# Reading mutations in a minibinder against an MqsA family antitoxin

The target is a bacterial type II toxin-antitoxin system MqsA family antitoxin, possibly a single domain of it.

Target sequence: MCFYCKCNTMKPSFTTHVVTYGSCVIIVRNVPCEECEQCGEKYYSDDVMERLEIIVNKAKELASEVFVTDYNKKVA

Starting binder: DFLDEIREEFIRLAEENGLKVSYLLLMEEKEHYIMDAGVYDPKDSSGREYVQKLRASKDEERFRRLIEIIVRFGSDTLQ

Folding the sequences together gives this model.
């Protein structure tokens, strides 16, 4: 349910997740989320949030100033 | 109450990492915990704010781990 609309009409959507880390910016494209059909607010599921942590932590090891990746790209 | 525990824990974890909580909304549905949270670093003059919205499975142990994940994202930007 959306806090603002209090409706349960959610649809699958995608968003770009941005994390700043020191002087570094990590951009993760095509992150799946649930979007409220009425107001457009986007929510992450627990599975997505857990995977984002893995992706972001790996990117921090490789990044210098900006790191752009995709949610579906394999993390080694 | 579990959500009261989570609210206190989130605030404490944020403060331990040098962050301030702008707002924290928690709600319980039949099958989900809903969270909308904003945190910021008071030392960061850019005014960057981290906003997280979750619609998570109703699993208390897992939800506690999610709270730790969210705070760790914020704490890694405190340099």
């Amino acid at each position: 349910m959306c806090f603002y609309c209090k409706c349960n009409t959610m649809k699958p959507s995608f968003t770009t997740h941005v994390v700043t880390y020191g002087s570094c910016v990590i951009i993760v494209r095509n992150v799946p989320c649930e979007e409220c059909e009425q107001c457009g607010e986007k929510y992450y599921s627990d599975d997505v949030m857990e995977r984002l942590e893995i992706i972001v932590n790996k990117a921090k090891e490789l990044a210098s100033e900006v790191f752009v990746t995709d949610y579906n790209k394999k993390v080694a | 109450d579990f959500l009261d525990e989570i609210r206190e824990e989130f605030i404490r974890l944020a403060e331990e990492n040098g962050l301030k909580v702008s707002y924290l909304l928690l709600m319980e549905e039949k099958e989900h915990y809903i969270m909308d949270a904003g945190v910021y670093d008071p030392k960061d003059s850019s005014g960057r704010e981290y906003v997280q919205k979750l619609r998570a499975s109703k699993d208390e142990e897992r939800f506690r781990r999610l709270i730790e994940i969210i705070v760790r994202f914020g704490s890694d930007t405190l340099q």

All structures and mutation effects here are computational predictions, not measurements.

## 1. L26I and K53E

Our model estimates that L26I with K53E greatly diminishes binding relative to the starting binder, which remains the parent. Binder Lys53 forms a salt bridge to target Glu41 and a backbone hydrogen bond to Tyr44, while binder Leu26 only grazes target Phe3. The mutant has no reliable pose. Repulsion from Glu41 is the likelier culprit, though neither mutation is tested alone.

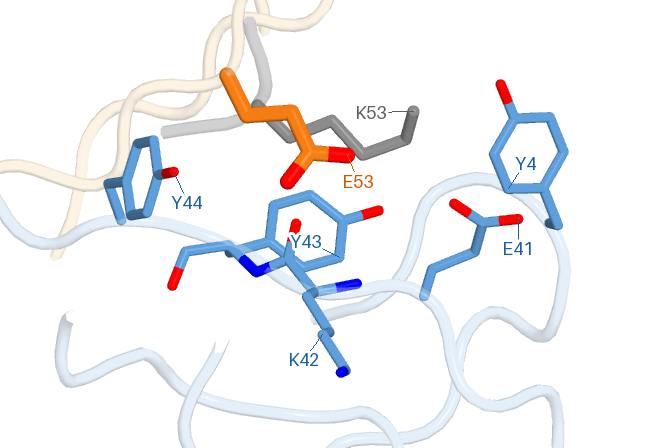
K53E overlaid on the parent's pose near target Glu41 and Tyr44, with the old side chain gray, the new one orange and target residues blue. The close-ups each come from a single predicted structure, whose polar contacts are dashed; the description keeps to bonds found in a majority of the models.

## 2. R55M

Predicted engagement of the target wanes sharply with R55M, so the parent stays. Arg55, on the binder's third strand, pairs with target Glu34 and bonds backbone to backbone with Tyr44. Methionine offers length without charge, so losing the salt bridge plausibly explains why the mutant cannot be placed confidently.

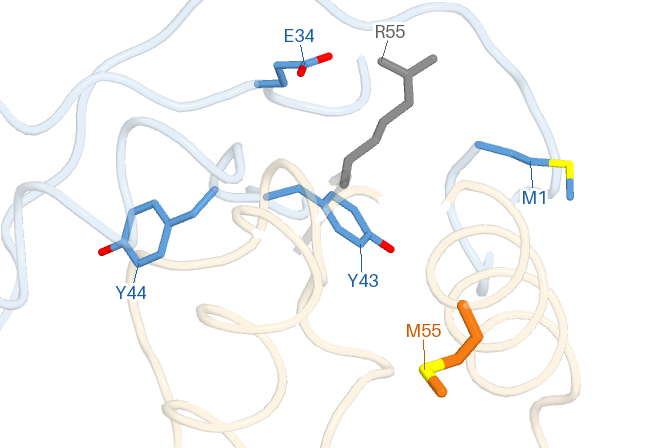
R55M on the parent's pose, beside target Glu34, Tyr43 and Tyr44.

## 3. E29I

The E29I mutant loses much of its predicted affinity and is dropped. From a binder loop, Glu29 rests against target Met1 and hydrogen-bonds to its backbone. Isoleucine's side chain cannot make that bond, which may be the problem, although there is no dependable pose to inspect.

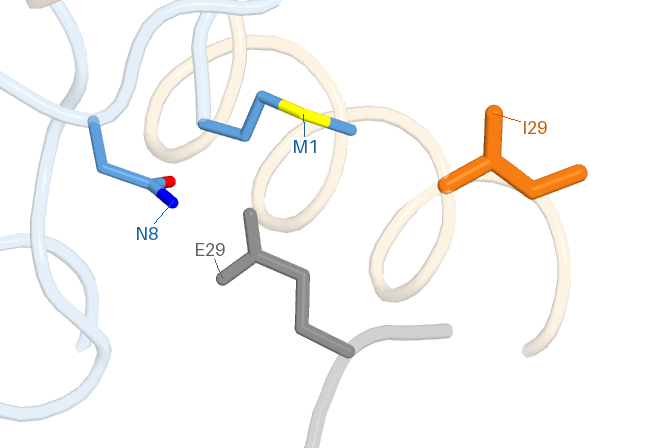
E29I on the parent's pose, with target Met1 and Asn8.

## 4. R62K

R62K is predicted to make the binder bind worse and is not kept. Arg62, on the binder's second helix, forms salt bridges with target Asp46, Asp47 and Glu50. The mutant's placement is uncertain, but lysine's single amine probably spans this acidic cluster less well than arginine's broad guanidinium group.

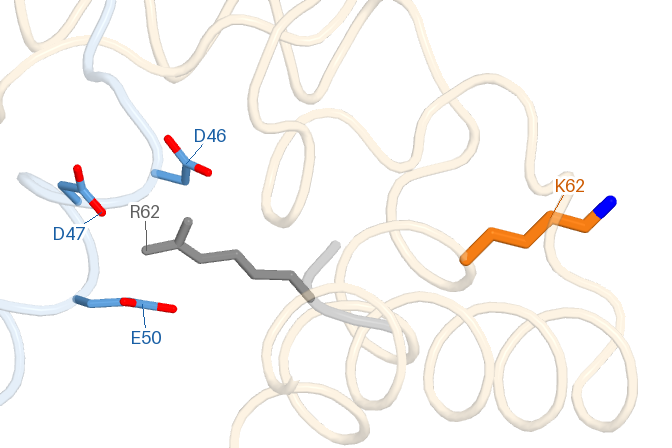
R62K on the parent's pose, facing target Asp46, Asp47 and Glu50.

## 5. I69G and R72K

By our model's estimate, I69G with R72K leaves binding about the same, and the parent stands. Binder Ile69 lies against target Met49, Glu50 and Glu53, whereas glycine hardly reaches Glu53. The salt bridge from binder Arg72 to Glu53 also disappears. Binder Ile70 now meets Met49, which may compensate.

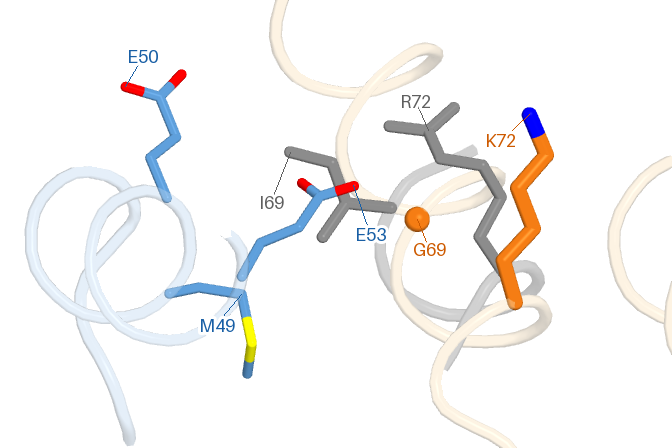
I69G and R72K near target Met49, Glu50 and Glu53.

## 6. D76T

Modelled engagement intensifies with D76T, and this mutant becomes the parent. Near the end of the binder's second helix, Asp76 touches target Tyr21 and pairs with Lys60. Thr76 instead makes a backbone hydrogen bond to target Val18, and binder Ile34 gains contact with target Tyr43. Since the new bond uses backbone atoms, the benefit may reflect a shift in how the binder sits.

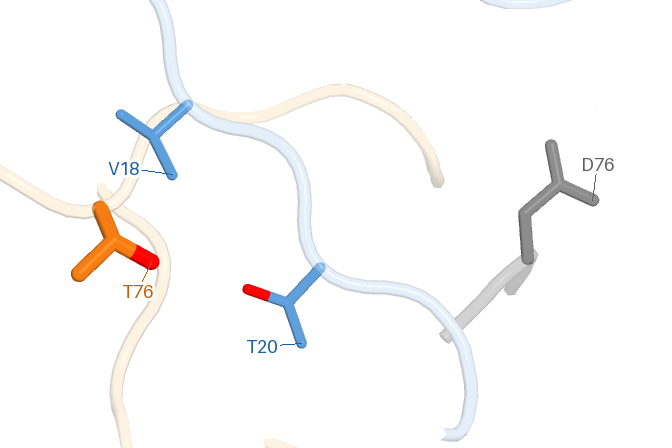
D76T near target Val18 and Thr20, with the old binder overlaid on the new pose.

## 7. M27V, D36Y and G74H

The M27V, D36Y, G74H mutant suffers a large loss of predicted affinity and is set aside. In the parent, binder Met27 covers target Met1 and Phe3, binder Asp36 touches Phe3 and hydrogen-bonds to target Tyr4, and binder Gly74 skims target His17 through Val19. No convincing complex emerges. Shorter reach at 27 or crowding at 36 or 74 could each contribute.

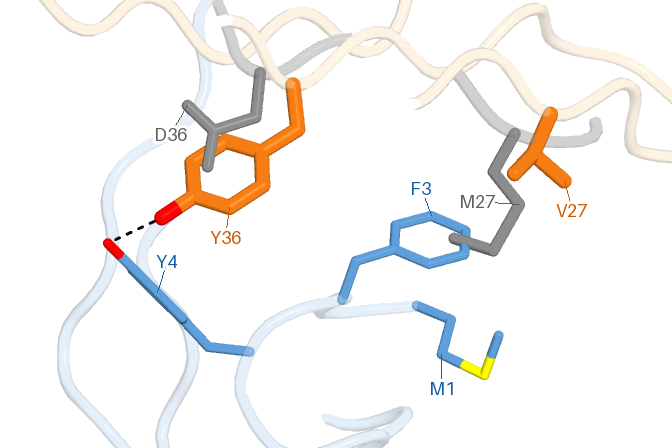
D36Y and M27V around target Met1, Phe3 and Tyr4.

## 8. A56R

A56R makes the binder bind far worse in the prediction, so alanine stays. Binder Ala56 sits against target Asp46. Arginine might seem a natural partner for that acid, but the mutant has no trustworthy pose, suggesting too little room for a long side chain.

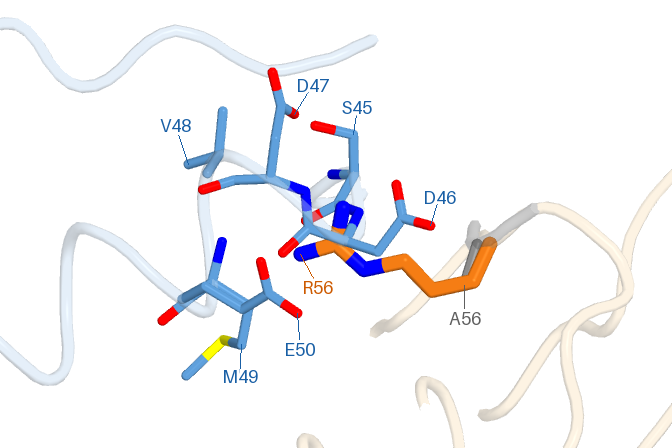
A56R on the parent's pose, along target Ser45 through Glu50.

## 9. S57R and L66K

The model estimates that S57R with L66K diminishes binding, and neither is carried forward. Binder Arg57 trades serine's hydrogen bonds to target Asp46 for salt bridges with Asp46 and Asp47. Binder Lys66 pairs with target Glu50 but gives up leucine's contact with Met49. Binder Arg62 and Ile69 also lose some packing, so the added charge pairs apparently fail to repay the lost fit.

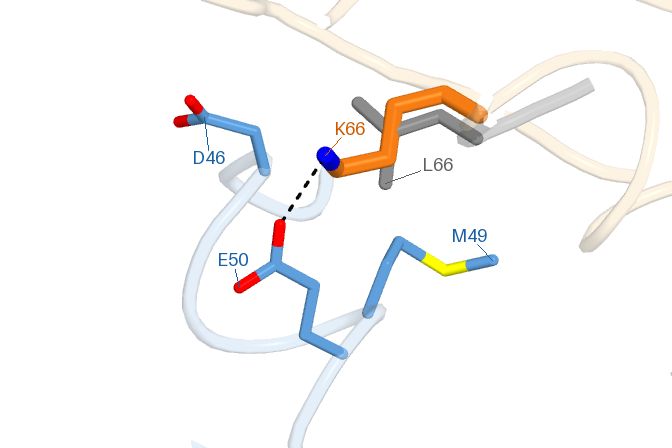
L66K beside target Asp46, Met49 and Glu50.

## 10. M35L and F73Q

Computed engagement strengthens with M35L and F73Q, and both join the parent. Binder Phe73 leans on target Met49, Glu53 and Val56, whereas Gln73 hydrogen-bonds to His17 on a target strand. Binder Thr77 gains backbone bonding to target Thr20, and binder Gln52 settles against target Tyr44. Binder residue 35 only brushes target Phe3 and Tyr43 in either form. The contacts point toward Gln73, but its effect is not isolated.

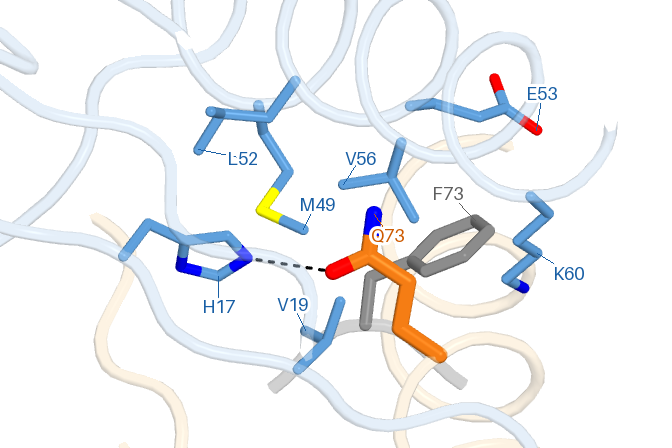
F73Q among target His17, Val19, Met49, Glu53 and Val56.

## 11. R62D

The R62D mutant is expected to lose a great deal of affinity and is discarded. It puts a negative charge where binder Arg62 meets target Asp46, Asp47 and Glu50. No pose is reliable, consistent with attraction turning into repulsion.

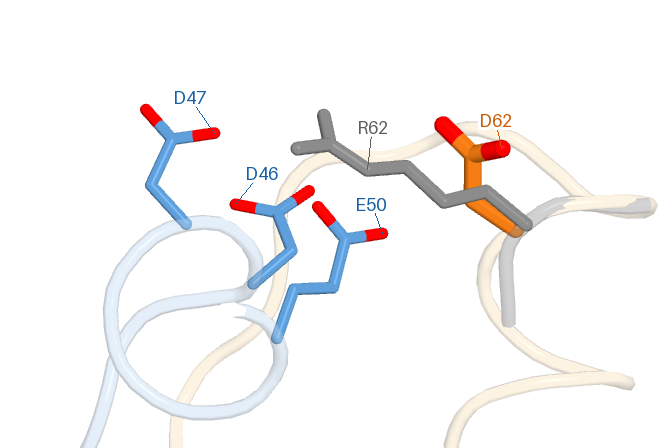
R62D on the parent's pose, with target Asp46, Asp47 and Glu50.

## 12. R55V, L66F and I70S

Together, R55V, L66F and I70S make predicted binding far worse, leaving the parent unchanged. Binder Val55 keeps the backbone bond to target Tyr44 and touches Tyr43, but the Glu34 salt bridge is gone. Binder Ser70 scarcely reaches target Met49, while binder Phe66 retains leucine's partners. Binder Met27 and Glu29 also lose interactions with target Met1. The result fits R55M, though the other mutations may share the blame.

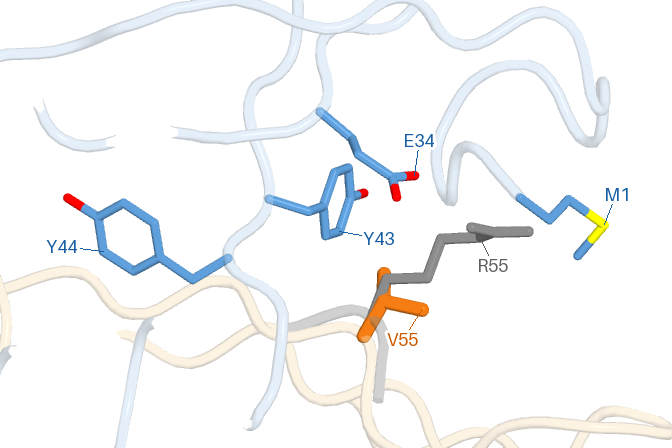
R55V near target Met1, Glu34, Tyr43 and Tyr44.

## 13. K20R and I34V

Our model finds essentially no change in binding from K20R with I34V, so the parent is retained. Binder residue 20 makes no lasting target contact either way, and binder Val34 reaches target Phe3 and Tyr43 as isoleucine does. Binder Leu54 loses contact with target Met49 at no evident net cost.

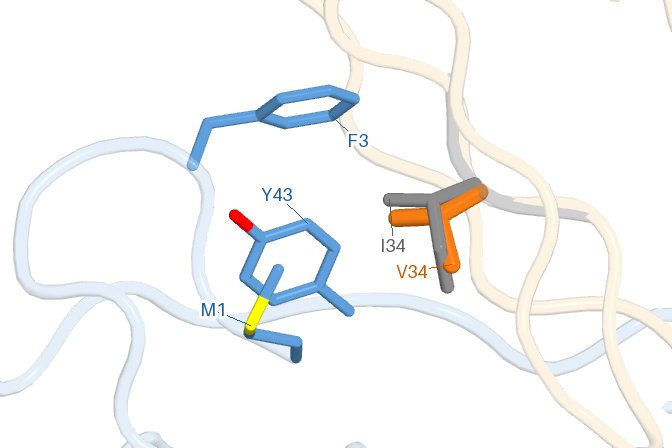
I34V beside target Met1, Phe3 and Tyr43.

## 14. R62T

Predicted engagement falls steeply with R62T, and arginine stays. Binder Thr62 only grazes target Asp46 and Glu50, forming none of arginine's salt bridges. Farther away, binder Thr77 loses its backbone bonding to target Thr20. Removing the long cationic side chain seems costly even without charge reversal.

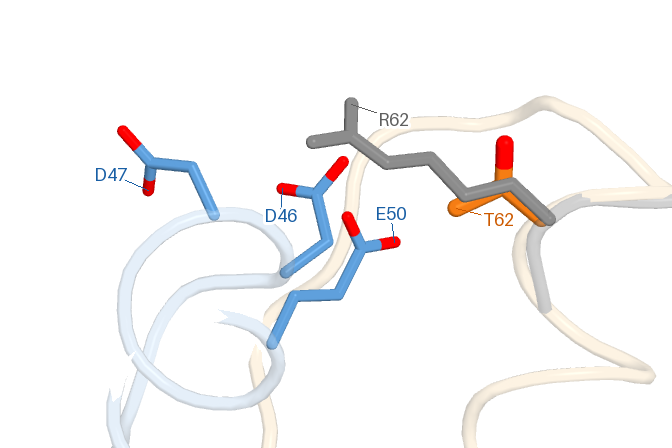
R62T opposite target Asp46, Asp47 and Glu50.

## 15. D36L, K53Y and R55Y

The D36L, K53Y, R55Y mutant has far lower predicted affinity and is dropped. Leucine cannot reproduce binder Asp36's hydrogen bond to target Tyr4, and the tyrosines cannot form salt bridges with target Glu41 and Glu34. These combined losses could explain why no credible pose is found.

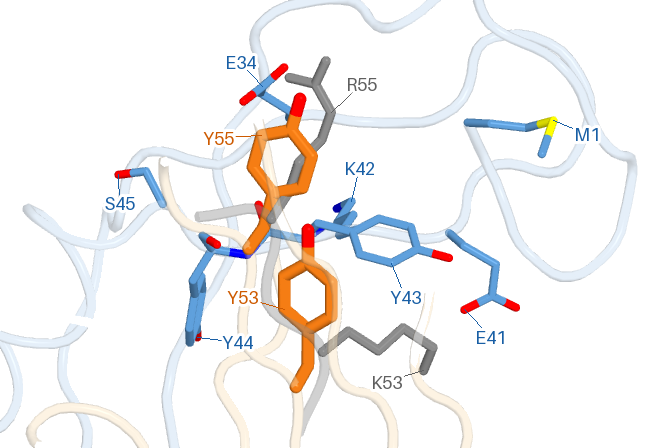
R55Y and K53Y on the parent's pose, near target Glu34, Glu41 and Tyr44.

## 16. D36I, Y50L and R55K

D36I, Y50L and R55K are predicted to make the binder bind much worse, and none is kept. Binder Lys55 preserves the links to target Glu34 and Tyr44. Binder Ile36 touches target Phe3, Tyr4 and Tyr43 but lacks the Tyr4 hydrogen bond, and binder residue 50 loses a faint contact with target His17. Binder Ile34 and Gln52 also come away from their aromatic partners. Disturbed packing may be responsible, and keeping a positive charge at 55 does not rescue this combination.

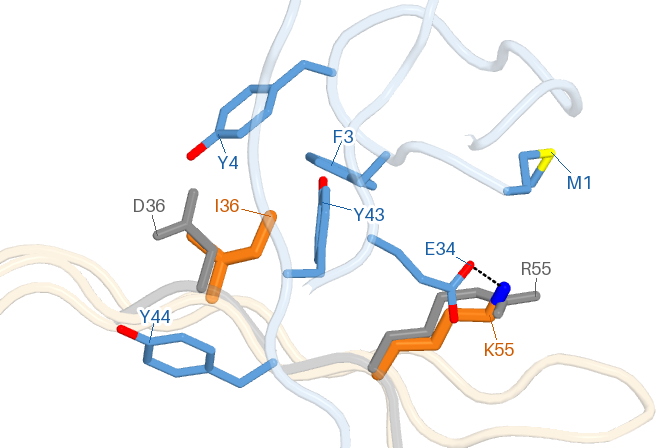
R55K and D36I with target Phe3, Tyr4, Glu34 and Tyr43.

## 17. I34V, E68K and T76D

Our model estimates that I34V, E68K and T76D boost binding, and all are kept. Restoring binder Asp76 replaces threonine's hydrogen bond to target Lys60 with a salt bridge while retaining contact with Tyr21. Binder Val34 still meets target Phe3 and Tyr43, and binder residue 68 has no stable target contact before or after. Binder Lys53 and Gln73 add packing against target Lys42 and Val19, respectively.

Threonine is favored in mutant 6, so the preference at 76 may depend on its surroundings, which now include Gln73. Alternatively, the accompanying mutations may supply the gain.

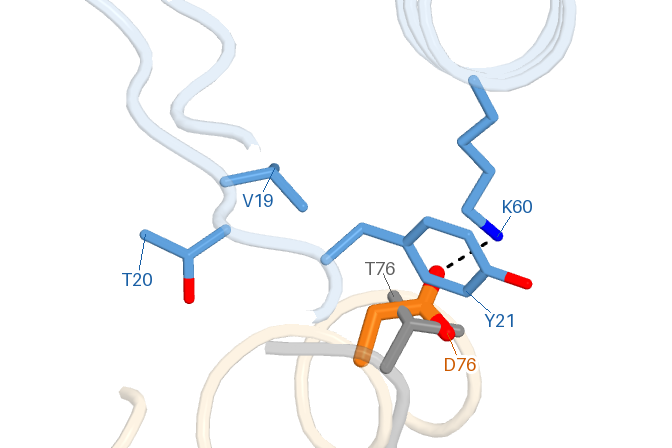
T76D near target Val19, Thr20, Tyr21 and Lys60.

## What the target wants from a binder

Mutant 17 is the best overall, with a confidently modelled interface and far better predicted binding than the start. Its net mutations are I34V, M35L, E68K and F73Q.

Final binder: DFLDEIREEFIRLAEENGLKVSYLLLMEEKEHYVLDAGVYDPKDSSGREYVQKLRASKDEERFRRLIKIIVRQGSDTLQ

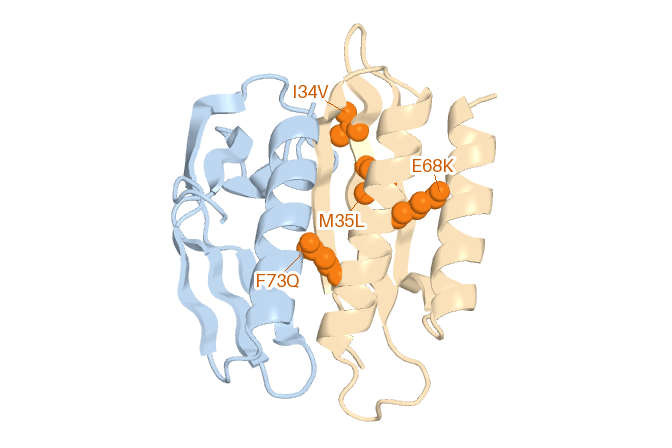
The final complex, with the target pale blue, the binder pale orange and side chains that differ from the start as orange spheres.

The predictions favor well-placed positive charges. The clearest cases are binder Arg62 against target Asp46, Asp47 and Glu50, where even lysine falls short, and binder Arg55 against target Glu34. Binder Lys53 appears to serve target Glu41 similarly, though it is only changed in combinations. Its strand also bonds to the backbone of target Tyr44, and nearby position 56 favors alanine over arginine.

Around target Met1, Phe3, Tyr4 and Tyr43, the favored designs combine hydrophobic packing from binder Leu25, Met27 and Val34 or Ile34 with hydrogen bonds from Glu29 and Asp36. On the binder's second helix, Leu66 and Ile70 cover target Met49, while polar Gln73, Asp76 and Thr77 meet target His17, Lys60 and Thr20. Binder positions 20, 69 and 72 look more forgiving.

The predictions argue against neutralizing or reversing the key positive charges, making binder positions 29 or 36 hydrophobic, and adding salt bridges at the expense of existing packing and hydrogen bonds.